User: The target is acylphosphatase from Oceanobacillus iheyensis: MRHIKVNVKGQVQGVGFRYFTQQAATENAIVGWVRNEDDGSVLIEAQGEDKNVDAFLNEVEKGPTKFARVQDMEVKELAEDTELTKFEVKY

The starting design is this nanobody: QVQLVESGGGLVQAGGSLRLSCAASRYTDSTKLVAWFRRAPGKEREFVAAIYWRLDSTYYADSVKGRFTISRDHAKNTVSLQMNSLRPEDTAVYYCAIARRHFTGPEEEKYDYWGQGTRVTVSA

How does it sit on the target?

Advisor: It has no reliably predicted position. The structures and binding effects discussed here are all computed, not measured. Numbering runs sequentially along each chain, not by an antibody scheme. Each candidate alters the best nanobody so far, the reference, and is compared with it.

User: What does changing threonine 104 to tryptophan in CDR3 do?

Advisor: Predicted affinity decreases. Neither threonine nor the bulky indole gives a dependable pose, so there are no contacts to explain the loss.

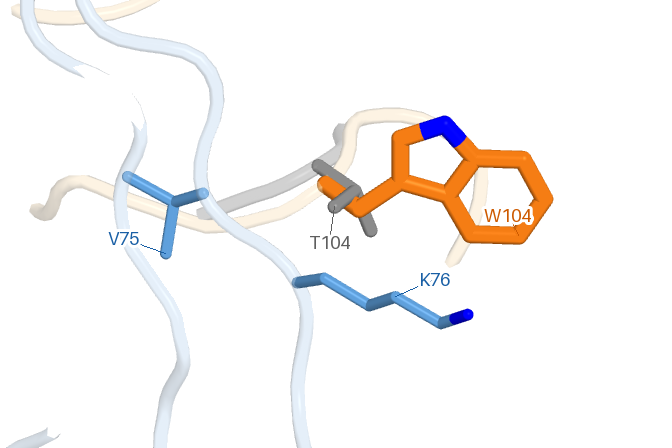
Threonine 104 to tryptophan, with the old side chain gray, the new one orange, and target Val75 and Lys76 blue. Throughout, dashed lines are the polar contacts of just the one model drawn; a bond that most other predictions lack is treated as absent in the text.

User: And threonine 104 to serine?

Advisor: This is predicted to strengthen binding, and it becomes the reference. The nanobody now takes a defined position, with Ser104 grazing Val75 on a target strand. Serine keeps the hydroxyl but drops a methyl group, suggesting that a small, unbranched residue suits this spot.

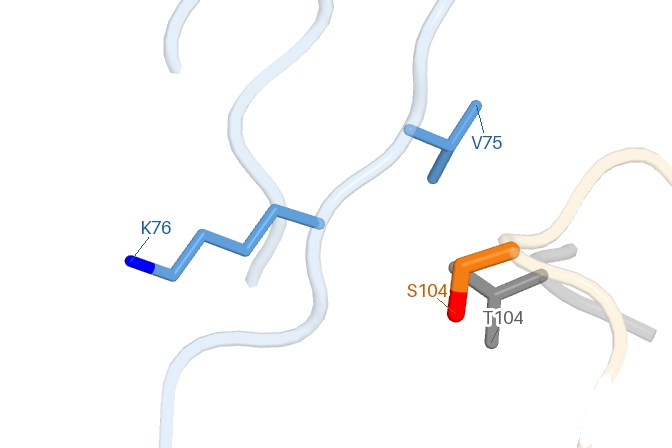
Threonine 104 to serine, beside target Val75 and Lys76.

User: What about leucine 55 to asparagine in CDR2, with phenylalanine 103 to asparagine and serine 104 to methionine in CDR3?

Advisor: The predicted loss is large. In the reference, Leu55 nestles against target Glu61, Val70, Gln71, Asp72 and Met73, while the binder's Phe103 and Ser104 make only glancing contact. The candidate has no settled pose. Lost hydrophobic packing is plausible, but this candidate cannot separate the three changes.

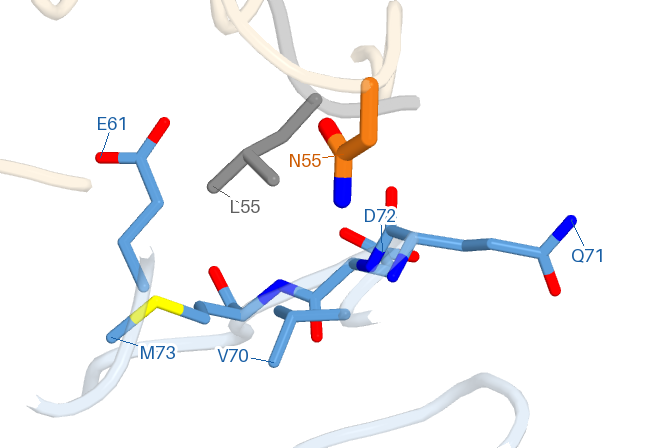
Leucine 55 to asparagine, overlaid on the reference pose near target Glu61 and Val70 through Met73.

User: Tyrosine 52 to arginine and aspartate 56 to asparagine in CDR2, plus histidine 102 to arginine in CDR3?

Advisor: The modelled interaction gets much weaker, and the placement becomes uncertain. Beforehand, Tyr52 brushes target Met73 and Val75, and Asp56 shares a backbone hydrogen bond with target Gln71. His102 rests against target Leu57, Asn58 and Met73 and hydrogen-bonds to target Glu61 and Arg2. A long arginine may fit that niche poorly, though no change is isolated.

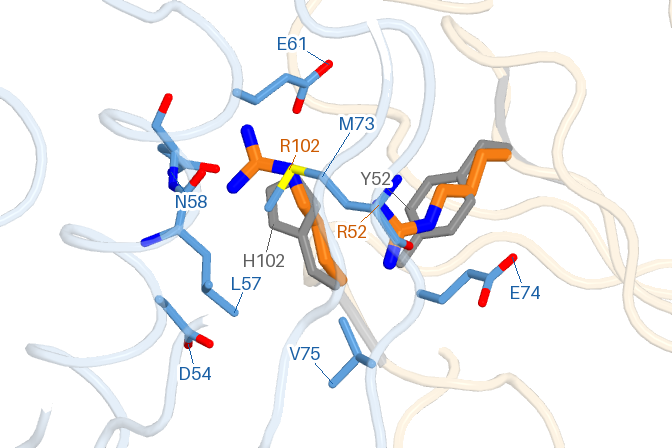
Histidine 102 to arginine and tyrosine 52 to arginine, overlaid on the reference pose near target Leu57, Glu61, Met73 and Val75.

User: What about tyrosine 52 to arginine alone?

Advisor: Predicted affinity increases, and Arg52 is carried forward. Tyrosine's light touch gives way to a hydrogen bond with the backbone of target Met73, and binder Ser57 gains one too. Better bonding to this strand may outweigh His102's lost packing against target Asn58. Binder Glu107 also stops crowding the like-charged target Glu77. The previous loss therefore seems to involve the other two changes.

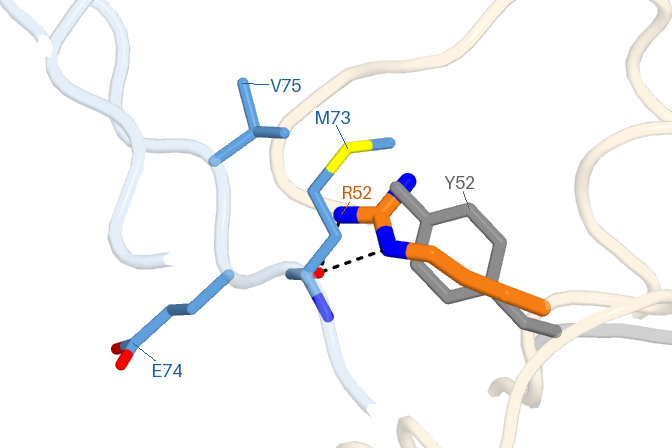
Tyrosine 52 to arginine, beside target Met73, Glu74 and Val75.

User: How about arginine 52 to glutamate, leucine 55 to isoleucine and, in CDR3, glutamate 107 to aspartate?

Advisor: Together they are predicted to impair binding severely. No trustworthy pose remains to support Arg52's hydrogen bond, Leu55's packing or Glu107's faint contact with target Glu77. A new negative charge near target Asp72 and Glu74 could be unfavorable, but the other changes may contribute.

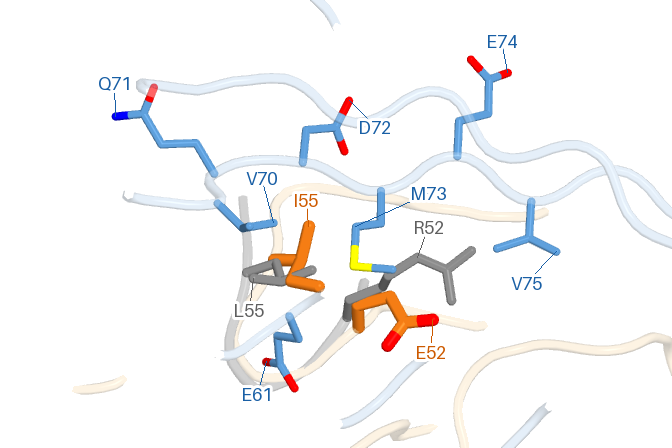
Leucine 55 to isoleucine and arginine 52 to glutamate, with target Glu61 and Val70 through Val75.

User: Arginine 52 to tyrosine, with phenylalanine 103 to methionine and lysine 110 to valine in CDR3?

Advisor: Predicted affinity decreases sharply, leaving no clear pose. The candidate gives up Arg52's hydrogen bond, Phe103's light contacts and Lys110's salt bridge with target Glu77. An earlier reference holds its position with Tyr52, so that reversal is probably not the whole explanation.

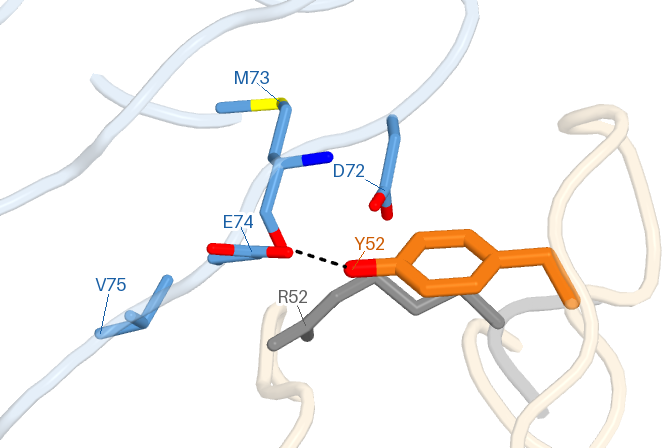
Arginine 52 to tyrosine, beside target Asp72 through Val75.

User: What happens with arginine 52 to lysine and serine 104 to tyrosine?

Advisor: There is a large predicted loss, with no reliable placement. Lysine keeps the charge but may not reproduce arginine's bond to target Met73. Tyrosine adds bulk where Ser104 skims target Val75, Lys76 and Glu77. Either could be responsible.

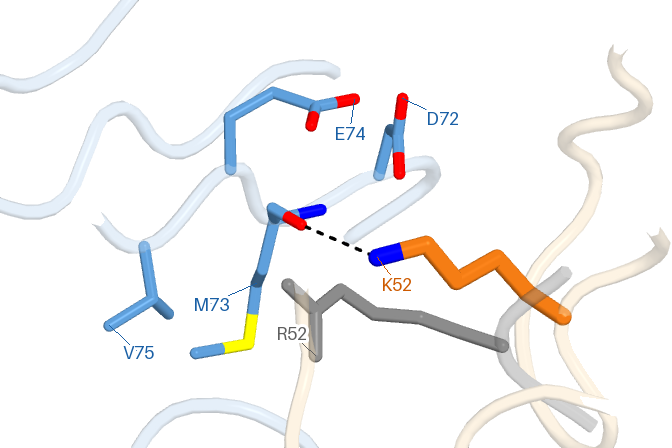
Arginine 52 to lysine, beside target Asp72 through Val75.

User: And serine 57 to histidine, in CDR2?

Advisor: It is predicted to weaken binding. Ser57 hydrogen-bonds to target Asp72 and the Met73 backbone, whereas histidine bonds to and leans on Asp72 alone. Binder Asp56 also loses its backbone bond to target Gln71, and His102 its packing against target Met73. The larger ring may disturb the fit along the strand.

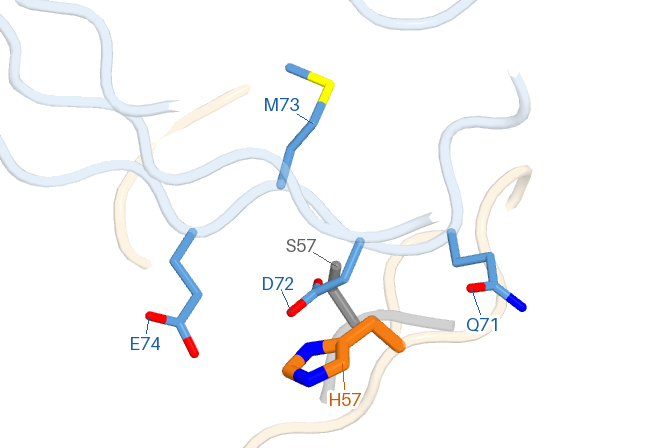
Serine 57 to histidine, beside target Gln71 through Glu74.

User: Arginine 52 to tyrosine together with leucine 55 to glutamate?

Advisor: The modelled interaction gets far weaker, and the pose is unresolved. Only Glu55 distinguishes this candidate from the earlier, positioned reference with Tyr52. That implicates the carboxylate, which probably sits badly where leucine packs against target Val70, Met73 and the acidic Glu61.

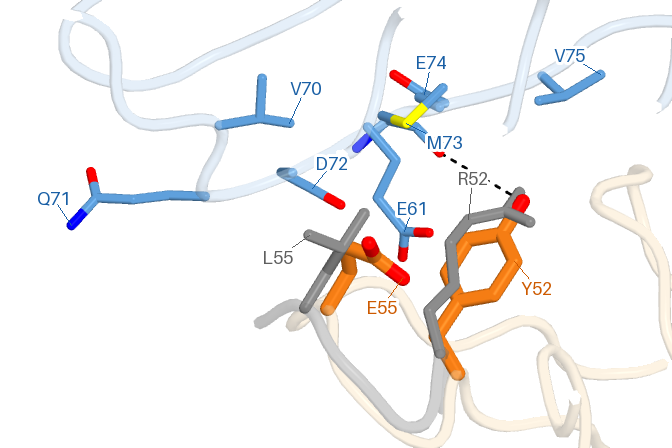
Leucine 55 to glutamate and arginine 52 to tyrosine, with target Glu61 and Val70 through Val75.

User: What does serine 104 to valine do?

Advisor: Predicted affinity decreases. Valine presses against target Lys76, which serine only grazes, and binder Arg52, Ser57 and Tyr59 gain contacts with target Asp72. However, Ser57 and Tyr59 lose their bonds to the target's Met73 backbone, and His102 its bond to target Arg2. Branching, which threonine shares, may shift the nanobody away from more valuable contacts.

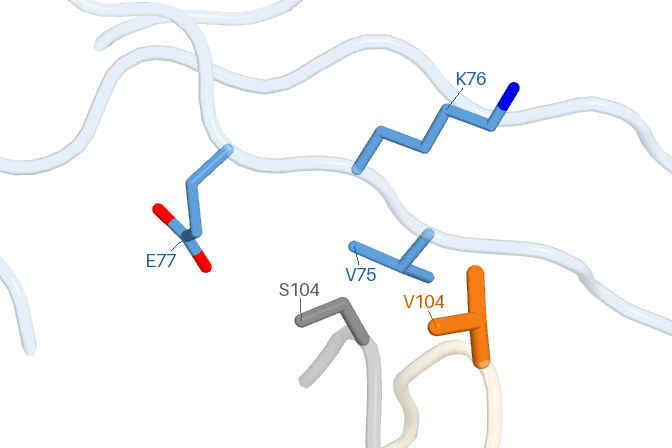
Serine 104 to valine, beside target Val75, Lys76 and Glu77.

User: Histidine 102 to tyrosine?

Advisor: That is predicted to impair binding. Tyrosine retains histidine's contacts with target Arg2, Leu57, Glu61 and Met73 and adds packing against Glu61. Yet binder Ser57 and Tyr59 again lose their bonds to the target's Met73 backbone, so the larger ring may fit at CDR2's expense.

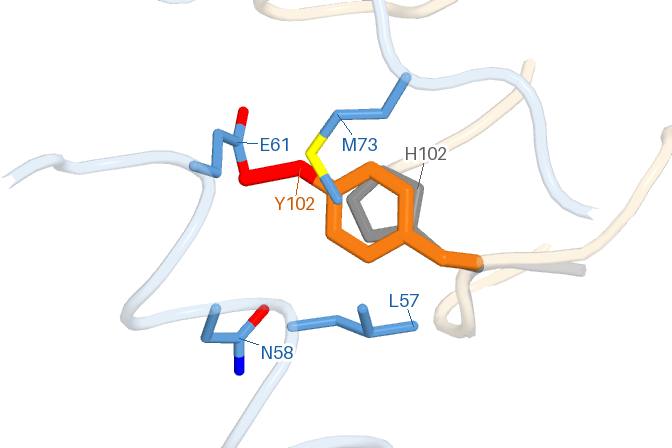
Histidine 102 to tyrosine, among target Leu57, Asn58, Glu61 and Met73.

User: What about leucine 55 to asparagine by itself?

Advisor: Predicted affinity decreases steeply. This change alone leaves the nanobody without a defined position. Leucine packs between Glu61 on the target's helix and Val70, Gln71 and Met73 on its strand, and a polar amide probably cannot replace that nonpolar anchor.

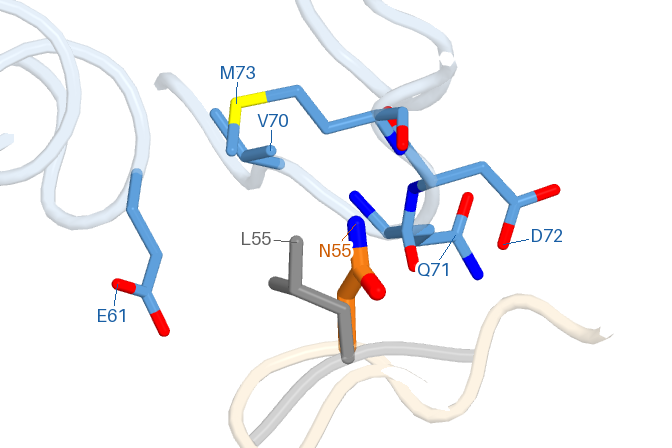
Leucine 55 to asparagine, overlaid on the reference pose beside target Glu61 and Val70 through Met73.

User: Arginine 54 to tyrosine in CDR2, with leucine 55 to glutamate?

Advisor: The pair is predicted to weaken binding greatly, and no convincing pose emerges. It removes Arg54's salt bridge with target Glu61 along with the leucine anchor. Glu55 already looks damaging, so the cost of Tyr54 is unknown.

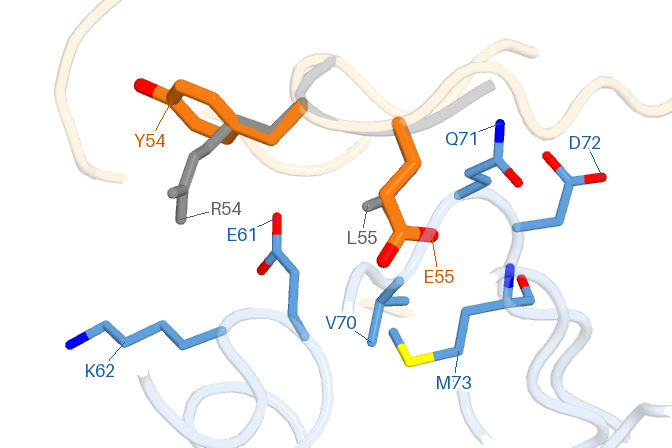
Leucine 55 to glutamate and arginine 54 to tyrosine, overlaid on the reference pose near target Glu61, Lys62 and Val70 through Met73.

User: Leucine 55 to tryptophan, histidine 102 to aspartate and serine 104 to methionine?

Advisor: This gives a large predicted loss and an uncertain placement. Tryptophan may overfill leucine's space, aspartate puts negative charge where histidine bonds to target Glu61, and methionine enlarges a lightly touching residue. Their separate effects cannot be told apart.

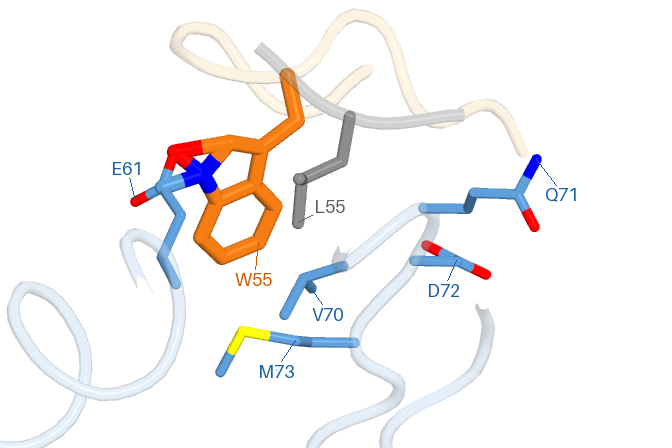
Leucine 55 to tryptophan, with target Glu61 and Val70 through Met73.

User: And lysine 110 to serine?

Advisor: Predicted affinity is about unchanged, so the reference keeps Lys110. Serine loses the salt bridge with target Glu77 and makes no lasting contact, while binder Arg101 comes near the like-charged target Arg2. The bridge seems to add little, as is common for charge pairs exposed to water.

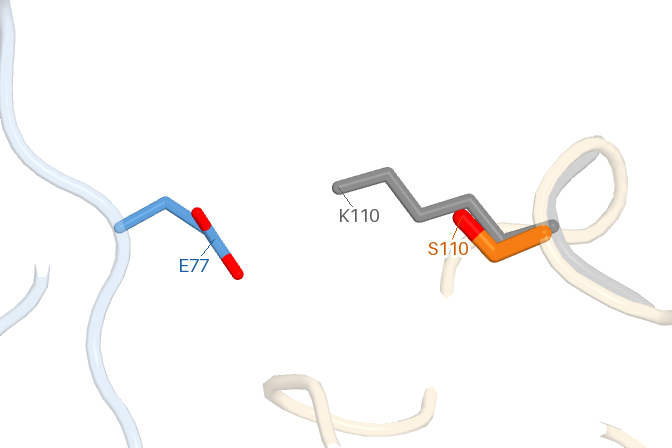
Lysine 110 to serine, beside target Glu77.

User: How about threonine 31 to isoleucine in CDR1 and proline 106 to serine in CDR3?

Advisor: They are predicted to improve binding, and both enter the reference. Neither position contacts the target consistently, before or after. The only new contact brings binder Glu107 near the like-charged target Glu77, so the contacts do not explain the gain.

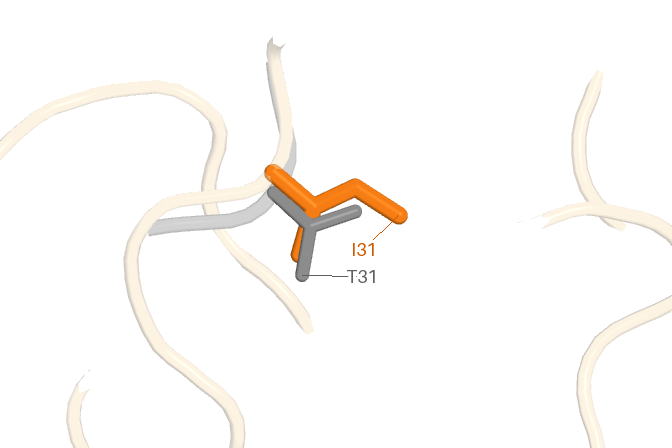
Threonine 31 to isoleucine, with no target residue close enough to draw.

User: Leucine 33 to phenylalanine in CDR1, with arginine 100 to tyrosine and glutamate 108 to proline in CDR3?

Advisor: The modelled interaction gets stronger, and all three are kept. None of these positions touches the target steadily in either design, but Arg52 gains a salt bridge with target Asp72, and His102 now packs against target Glu61. The changes may reshape the loops, though none can be credited individually.

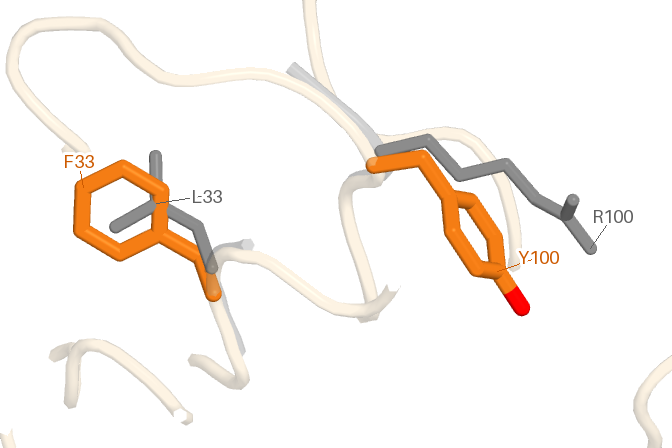
Leucine 33 to phenylalanine and arginine 100 to tyrosine, with no target residue close enough to draw.

User: Which design comes out best overall?

Advisor: It is this one: QVQLVESGGGLVQAGGSLRLSCAASRYTDSIKFVAWFRRAPGKEREFVAAIRWRLDSTYYADSVKGRFTISRDHAKNTVSLQMNSLRPEDTAVYYCAIAYRHFSGSEPEKYDYWGQGTRVTVSA

It carries Ile31, Phe33, Arg52, Tyr100, Ser104, Ser106 and Pro108. The predicted gain over the start is large, though confidence in the modelled interface is only moderate.

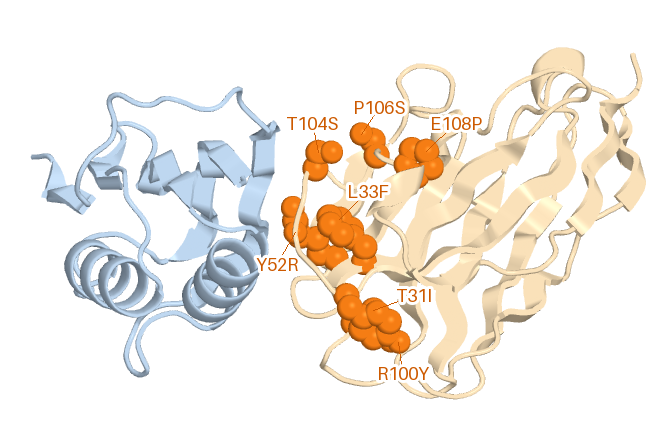
The whole final complex, with the target pale blue, the binder pale orange and side chains that differ from the start as orange spheres.

User: What does this target want from a binder?

Advisor: The predictions favor packing between the target's helix and strand, supported by hydrogen bonds along that strand. Binder Leu55 is the clearest anchor, a medium-sized nonpolar side chain against target Glu61 and Val70 through Met73. Binder His102 supplies a compact ring that rests on target Leu57 and Met73 and bonds to Glu61.

Along the strand, they favor arginine at binder position 52 and a small serine at 57. In the final model, both join binder Tyr59 in engaging target Asp72, while Arg52 and Tyr59 bond to the target's Met73 backbone. Binder Lys32 and Arg54 meet the acidic target Glu61, although neither is tested alone, and Lys110's salt bridge appears dispensable.

The predictions disfavor polar or acidic residues at binder position 55, bulk or branching at 104, and larger side chains at 57 or 102 that add local contact but cost hydrogen bonds along the strand. They also favor some loop changes away from the contact surface, with the anchors left intact.